The target is a cell wall hydrolase from a Rhodospirillaceae bacterium.

Target sequence: MRIATLLSAAVLAWTVCTTISSQARAEDGIFNLSEVDCLTLNMYWEARGEGEIGLRAVAHVTLNRARSSLFPDSLCGVVAQGGQNANGGACQFSWWCDGLDDWPYDMAMWRAAHSIARKVMLGRDLDPTGGALWYHADYVTPYWASSYMQTVQIGPHIFYR

Starting minibinder: MSEEEKKEEEQEKAELIFRFMASLMYLFSEKGFDESQEDTEQFKEVDEVIKEIKEDFKKVESVEELKELLEEYFEEIKELV

Modelled complex:
Amino acid sequence: MRIATLLSAAVLAWTVCTTISSQARAEDGIFNLSEVDCLTLNMYWEARGEGEIGLRAVAHVTLNRARSSLFPDSLCGVVAQGGQNANGGACQFSWWCDGLDDWPYDMAMWRAAHSIARKVMLGRDLDPTGGALWYHADYVTPYWASSYMQTVQIGPHIFYR
Amino acid sequence: MSEEEKKEEEQEKAELIFRFMASLMYLFSEKGFDESQEDTEQFKEVDEVIKEIKEDFKKVESVEELKELLEEYFEEIKELV
Repeated sequence: MRIATLLSAAVLAWTVCTTISSQARAEDGIFNLSEVDCLTLNMYWEARGEGEIGLRAVAHVTLNRARSSLFPDSLCGVVAQGGQNANGGACQFSWWCDGLDDWPYDMAMWRAAHSIARKVMLGRDLDPTGGALWYHADYVTPYWASSYMQTVQIGPHIFYR
Repeated sequence: MSEEEKKEEEQEKAELIFRFMASLMYLFSEKGFDESQEDTEQFKEVDEVIKEIKEDFKKVESVEELKELLEEYFEEIKELV
């Protein structure tokens, strides 16, 4: 029985593993981000200036949507579809749709949103919205408001499921 | 292409752009790159590249073309920060 044959097979297996690992890292690059990063970005854009309760509310509505058959089944999908508002189904981030807004470089807010997003996804934060999928400001009356069950009012916003 | 297929393609492009934006925010956080540096030439170069992405996005015809474009821009920004 030839010892050289066994050594050749081991070398080939090692080379294949190394190559697969390198390709996996390249394909895991900028488009294979975790769901928590997508949630964080939505919170950052939606709840800037609304404080911690606003960040939590956006996070939970986004997560509730991702678990509903009415919306895309991933956080990244829900956020890309245009967020929580009924503003005509257009792009929520005017930056990538109309190109008029500047890029927001507030990394302190980004880190705060990320910390809250992790807690929410780990189930370590109670949903303050009552399982809401929709909301609006209390000074408007959307046509759809009578079609859903009101769950709670948080500050100037009314939430629905 | 059916209307449903066009809608799905637009959703896929939107998801790709959103994932790219999240990657940039993560990169900036890792490098400590933020608005406090707005007067530097480094910041102005990064900001100009991001503005070019907005213009080139309008010219993209397919999901595959968009993915390649965004990958190239990400590497360019990564070298600047």

Every structure here, and every gain, loss or tie in binding, is computed rather than measured.

If the binder carried A22K and I50M, would it bind more strongly? Its Ala22, in helix 1, rests against target Leu33 and Leu41, while Ile50, in helix 2, meets target Trp95, Trp103 and Tyr105. No, predicted binding would be far weaker. The variant has no reliable placement. Lysine may be too long and charged for alanine's hydrophobic niche, though I50M could share the blame.

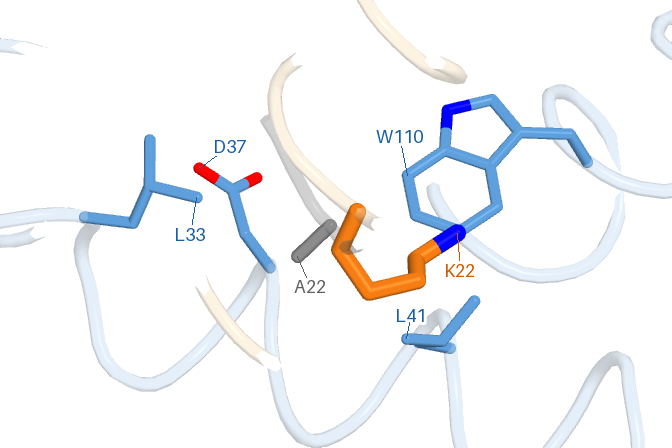
A22K overlaid on the earlier pose, with the old side chain gray, the new one orange, and target residues including Leu33 and Leu41 blue. In every panel, a dashed line is a polar contact in that particular model; the text goes by what most predictions agree on, which may be fewer bonds.

If the F33H and E35I variant were made, would it lose grip? Both binder loop residues touch target Tyr105, and Glu35 also forms a backbone hydrogen bond with it while sitting near the target's like-charged Asp106. Yes, its predicted grip would loosen. Its position is uncertain, but disturbing the loop may cost more than removing the repulsion gains.

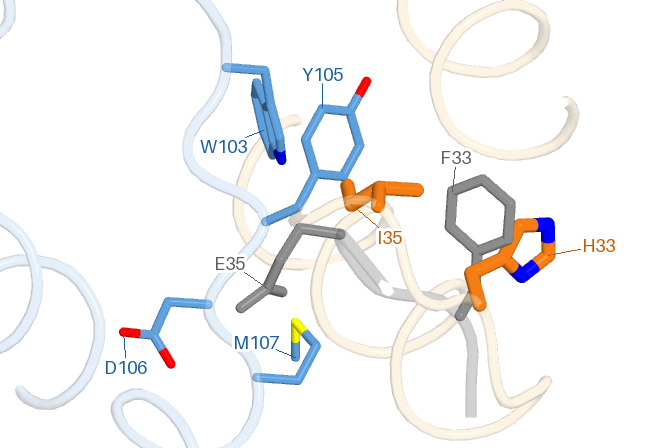
F33H and E35I overlaid on the earlier pose, near target Tyr105 and Asp106.

Does R19I with I53E weaken or strengthen binding? Binder Arg19, in helix 1, lies against target Phe31 and hydrogen-bonds to its backbone; Ile53, in helix 2, has no lasting target contact. The pair weakens predicted binding. No dependable pose emerges. Isoleucine cannot supply arginine's side-chain hydrogen bond, and a charge at 53 might unsettle the binder's fold.

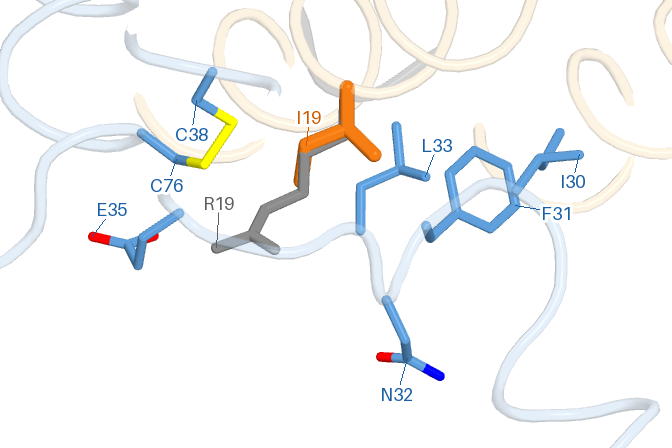
R19I overlaid on the earlier pose, near target Phe31 and Glu35.

Would binding get stronger with D47Y and F57L? In binder helix 2, Asp47 hydrogen-bonds to target Tyr105, and Phe57 leans on target Trp96. No, predicted binding would stay about the same, so the starting design remains the current lead. Tyr47 meets target Trp103, and Leu57 grazes target Leu100. Trp103 also trades helix 1 partners for binder Phe33 and Phe43, suggesting that gains and losses cancel.

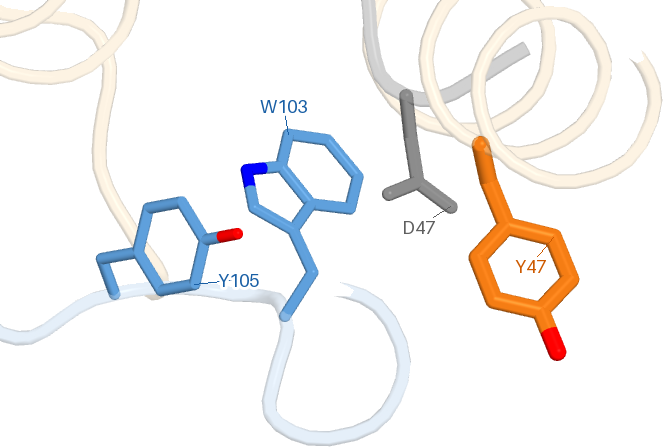
D47Y with target Trp103 and Tyr105.

Would a variant with A22T and V46Y lose grip? Binder Ala22 sits against target Leu33 and Leu41, and Val46, in helix 2, just brushes target Tyr105. Yes, its computed grip would loosen greatly. The new contacts cannot be trusted. Both larger replacements for Ala22 so far accompany steep losses, which suggests limited room, although neither is tested alone.

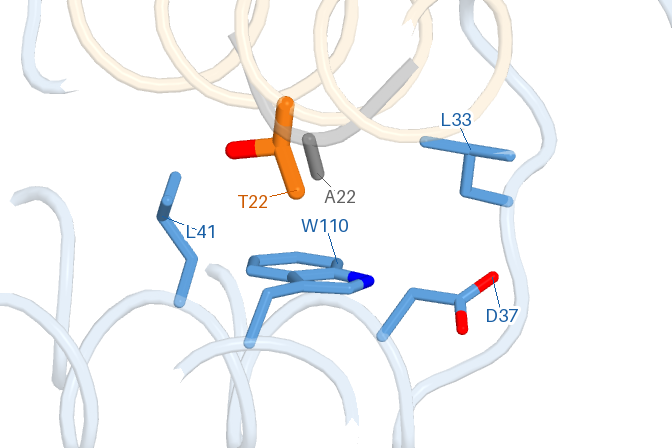
A22T overlaid on the earlier pose, near target Leu33 and Leu41.

Do R19V and E35P weaken or strengthen binding? Binder Arg19 and Glu35 hydrogen-bond to the target backbone at Phe31 and Tyr105, respectively. They sharply weaken predicted binding. With no convincing pose, the cause is a guess: valine lacks arginine's reach and polar tip, while proline constrains the loop and has no backbone hydrogen to donate.

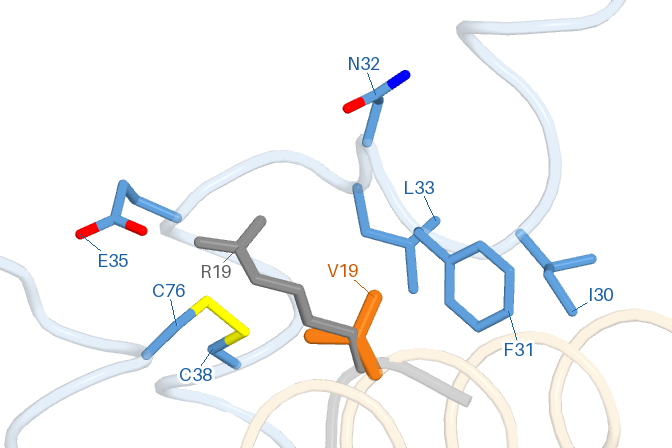
R19V overlaid on the earlier pose, near target Phe31 and Glu35.

If the binder carried F18V and E71Q, would it bind more strongly? Its Phe18, in helix 1, contacts target Cys38, Leu41, Val79 and Phe93, and Glu71, in helix 3, touches target Phe31. Yes, predicted binding would be far stronger, and this variant becomes the current lead.

Val18 nestles against target Cys38, Val79 and Ala80, Gln71 stays on Phe31, and binder Arg19 gains a salt bridge to target Glu35. The smaller valine may let helix 1 seat better, though removing the charge at 71 could also help.

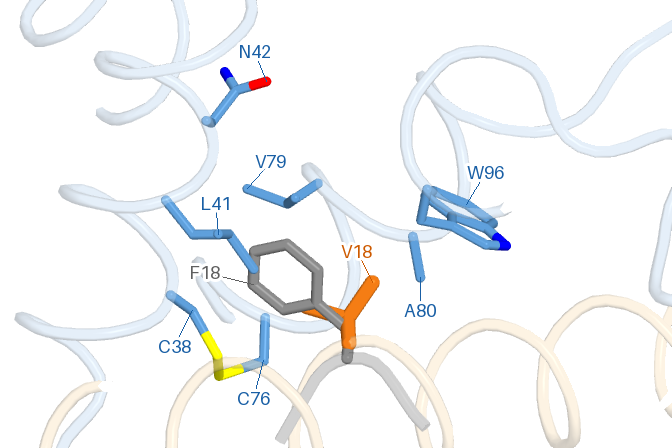
F18V with target Cys38, Val79 and Ala80.

If Y26Q and K67E were added, would the binder lose grip? Its Tyr26, in helix 1, skims target Asp37, and Lys67, in helix 3, rests on target Phe31. No, its predicted grip stays about the same, and the pair is set aside. Gln26 hydrogen-bonds to target Trp110, and Glu67 touches target Ile30. Binder Arg19, however, loses its salt bridge and its hydrogen bond to Phe31, perhaps offsetting the gain.

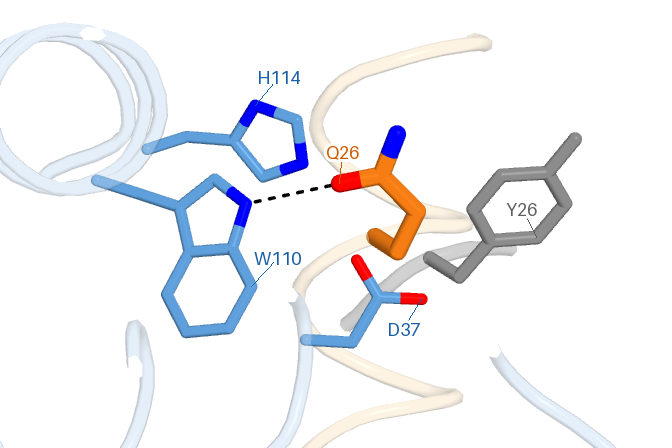
Y26Q with target Asp37, Trp110 and His114.

Does F33A with F57Y weaken or strengthen binding? In the current lead, Phe33 lightly touches target Tyr105 and Met107, and Phe57 has no consistent target partner. It weakens modelled binding. Ala33's backbone hydrogen-bonds to target Arg111 and Tyr57 meets target Trp96, but binder Glu35 and Asp47 lose their hydrogen bonds to Tyr105. Those losses may outweigh the new contacts.

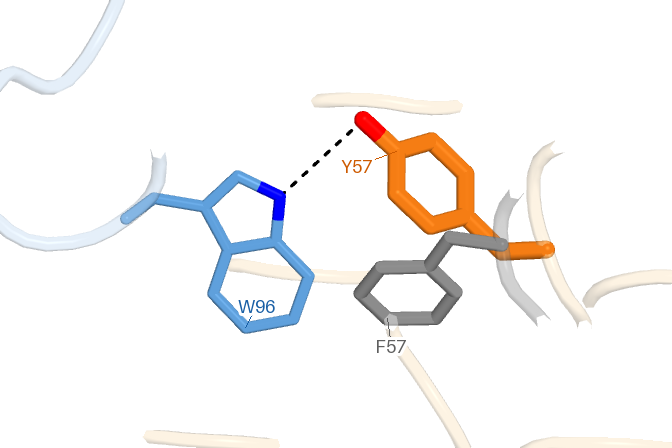
F57Y beside target Trp96, with the old binder overlaid on the new pose.

Would Y26Q together with E48K make binding stronger? Binder Tyr26 only grazes target Asp37, and Glu48, in helix 2, makes no steady target contact. Yes, predicted binding would get stronger, and both mutations join the current lead.

Gln26 lies against Asp37 and hydrogen-bonds to target Trp110, a role suited to its flexible amide, while binder Met21 and Ala22 gain contact with target Leu41. Lys48 finds no target partner. Since Y26Q gives a tie in the round with K67E, either K67E masks a benefit there or E48K helps indirectly here.

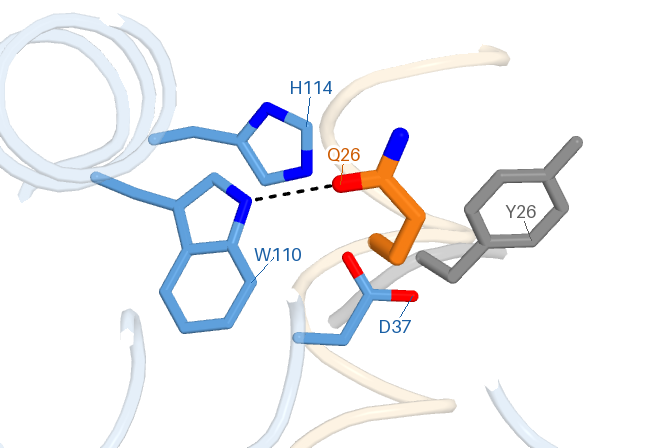
Y26Q beside target Asp37, Trp110 and His114.

If the I50K and F74M variant were made, would it lose grip? Binder Ile50 now contacts target Leu100 and Trp103, and Phe74, in helix 3, meets target Ile30. No, its computed grip holds about level, and the lead is unchanged. Lys50 keeps both contacts and hydrogen-bonds to target Tyr105 and the Leu100 backbone. Possibly balancing this, Met74 leaves Ile30 and binder Arg19 loses its hydrogen bond to target Phe31.

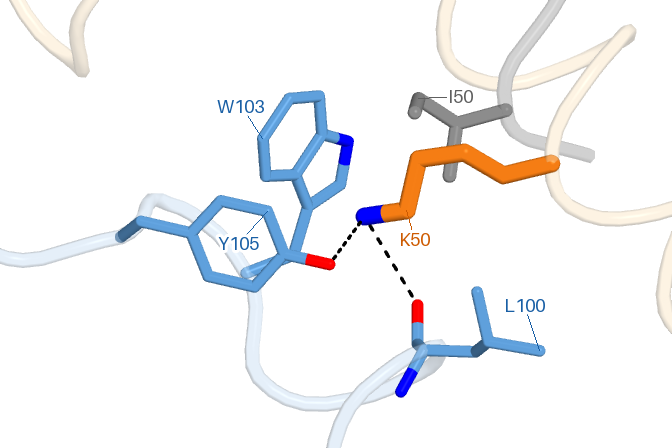
I50K with target Leu100, Trp103 and Tyr105.

Do E35D and F57I weaken or strengthen binding? Binder Glu35 now touches target Pro104, near Asp106, and Phe57 rests on target Trp96. Neither; predicted binding is steady, and the lead stands. Asp35 and Ile57 keep Pro104 and Trp96 as partners, probably because each preserves its predecessor's acidic or hydrophobic character.

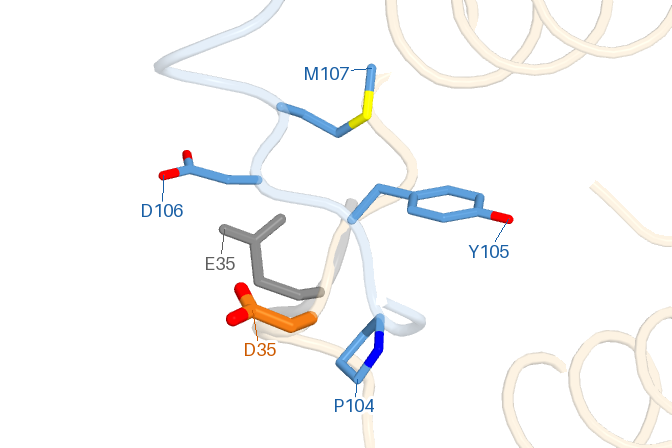
E35D with target Pro104 and Asp106.

If the binder carried M25I and Q71N, would it bind more strongly? Its Met25, in helix 1, lies among target Tyr44, Tyr105 and Trp110, and Gln71 touches target Phe31. No, predicted binding would hardly change, so neither mutation is kept. Ile25 contacts target Trp103, Met107 and Trp110, while Asn71 retains Phe31 and hydrogen-bonds to the target's Ile30 backbone. The aromatic patch around position 25 seems to accept either hydrophobic shape.

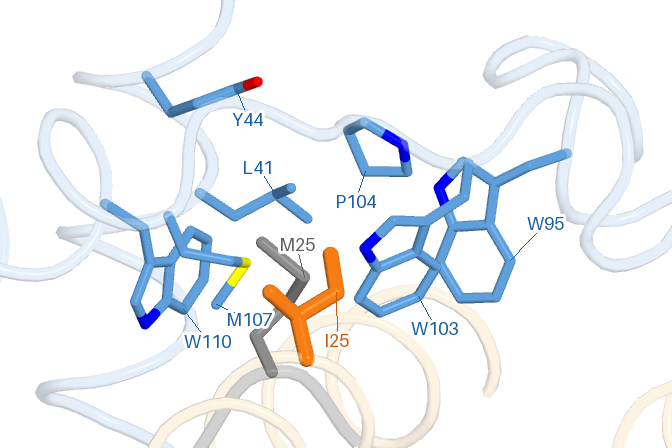
M25I with target Tyr44, Trp103, Met107 and Trp110.

Would the binder lose grip with F57L and Q71S? Its Phe57 and Gln71 lean on target Trp96 and Phe31, respectively. No, its expected grip stays much the same, and the lead is retained. Leu57 still meets Trp96, Ser71 only brushes target Ile30 and Phe31, and binder Lys13 and Ile17 pick up target Phe93. Position 57 apparently does not need an aromatic ring.

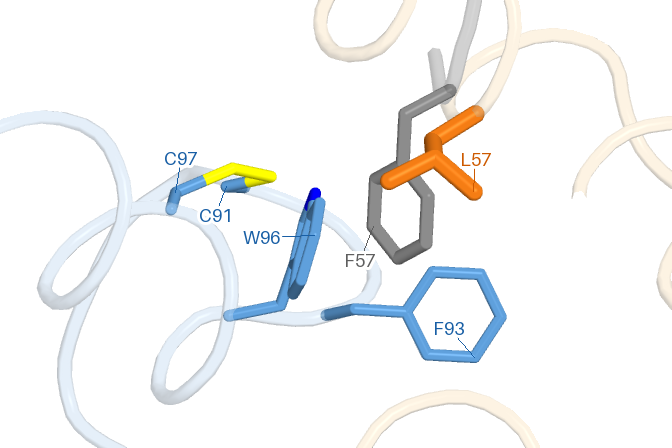
F57L with target Phe93 and Trp96.

Does R19M with K67W weaken or strengthen binding? Binder Arg19 touches target Phe31 and Cys76, hydrogen-bonds to the Phe31 backbone and forms a salt bridge with target Glu35; Lys67 also touches Phe31. The pair greatly weakens predicted binding. Met19 keeps only Cys76, and Trp67 makes no lasting contact. Methionine cannot replace arginine's charge or hydrogen bonding, a plausible cause, though the bulky tryptophan may contribute.

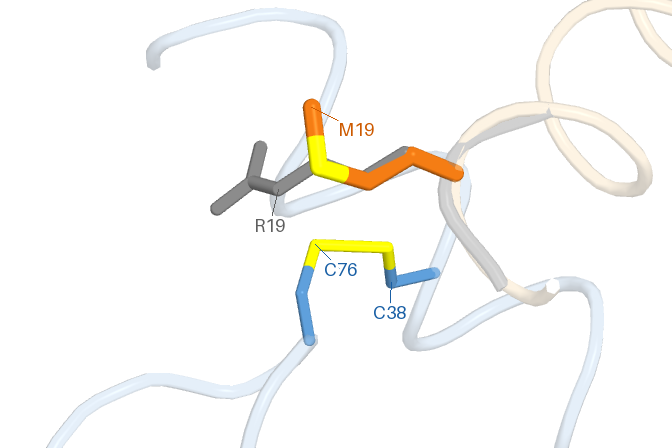
R19M near target Cys38 and Cys76, with the old binder overlaid on the new pose.

The best design overall carries F18V, Y26Q, E48K and E71Q. It is predicted to bind far better than the start, and its interface is modelled with confidence.

Final sequence: MSEEEKKEEEQEKAELIVRFMASLMQLFSEKGFDESQEDTEQFKEVDKVIKEIKEDFKKVESVEELKELLQEYFEEIKELV

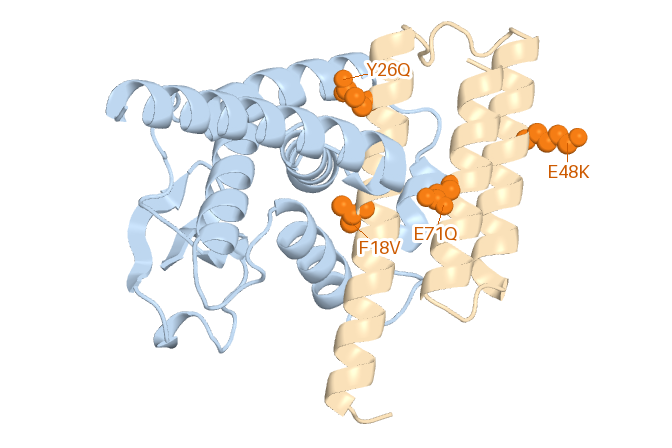
The final complex, with the target pale blue, the binder pale orange, and the F18V, Y26Q, E48K and E71Q side chains as orange spheres.

The predictions favor a binder whose first helix carries much of the interface, though paired mutations leave individual contributions uncertain. They favor compact hydrophobic residues at 18 and 22, against target Cys38, Leu41, Val79 and Ala80, and larger ones at 21 and 25, near target Tyr105. Polar partners flank this patch: arginine at 19 for target Phe31 and Glu35, and glutamine at 26 for target Trp110.

Around that core, binder Phe28, Phe33 and Phe43 cover target Trp103, while helix 3 meets target Ile30 and Phe31, with a neutral polar residue suiting position 71. Positions 25 and 57 tolerate some other hydrophobic side chains, and 50 can accept lysine. The predictions argue against enlarging Ala22, removing Phe33, putting isoleucine or proline at binder position 35, or replacing Arg19, a change that accompanies weaker computed binding every time it is tried.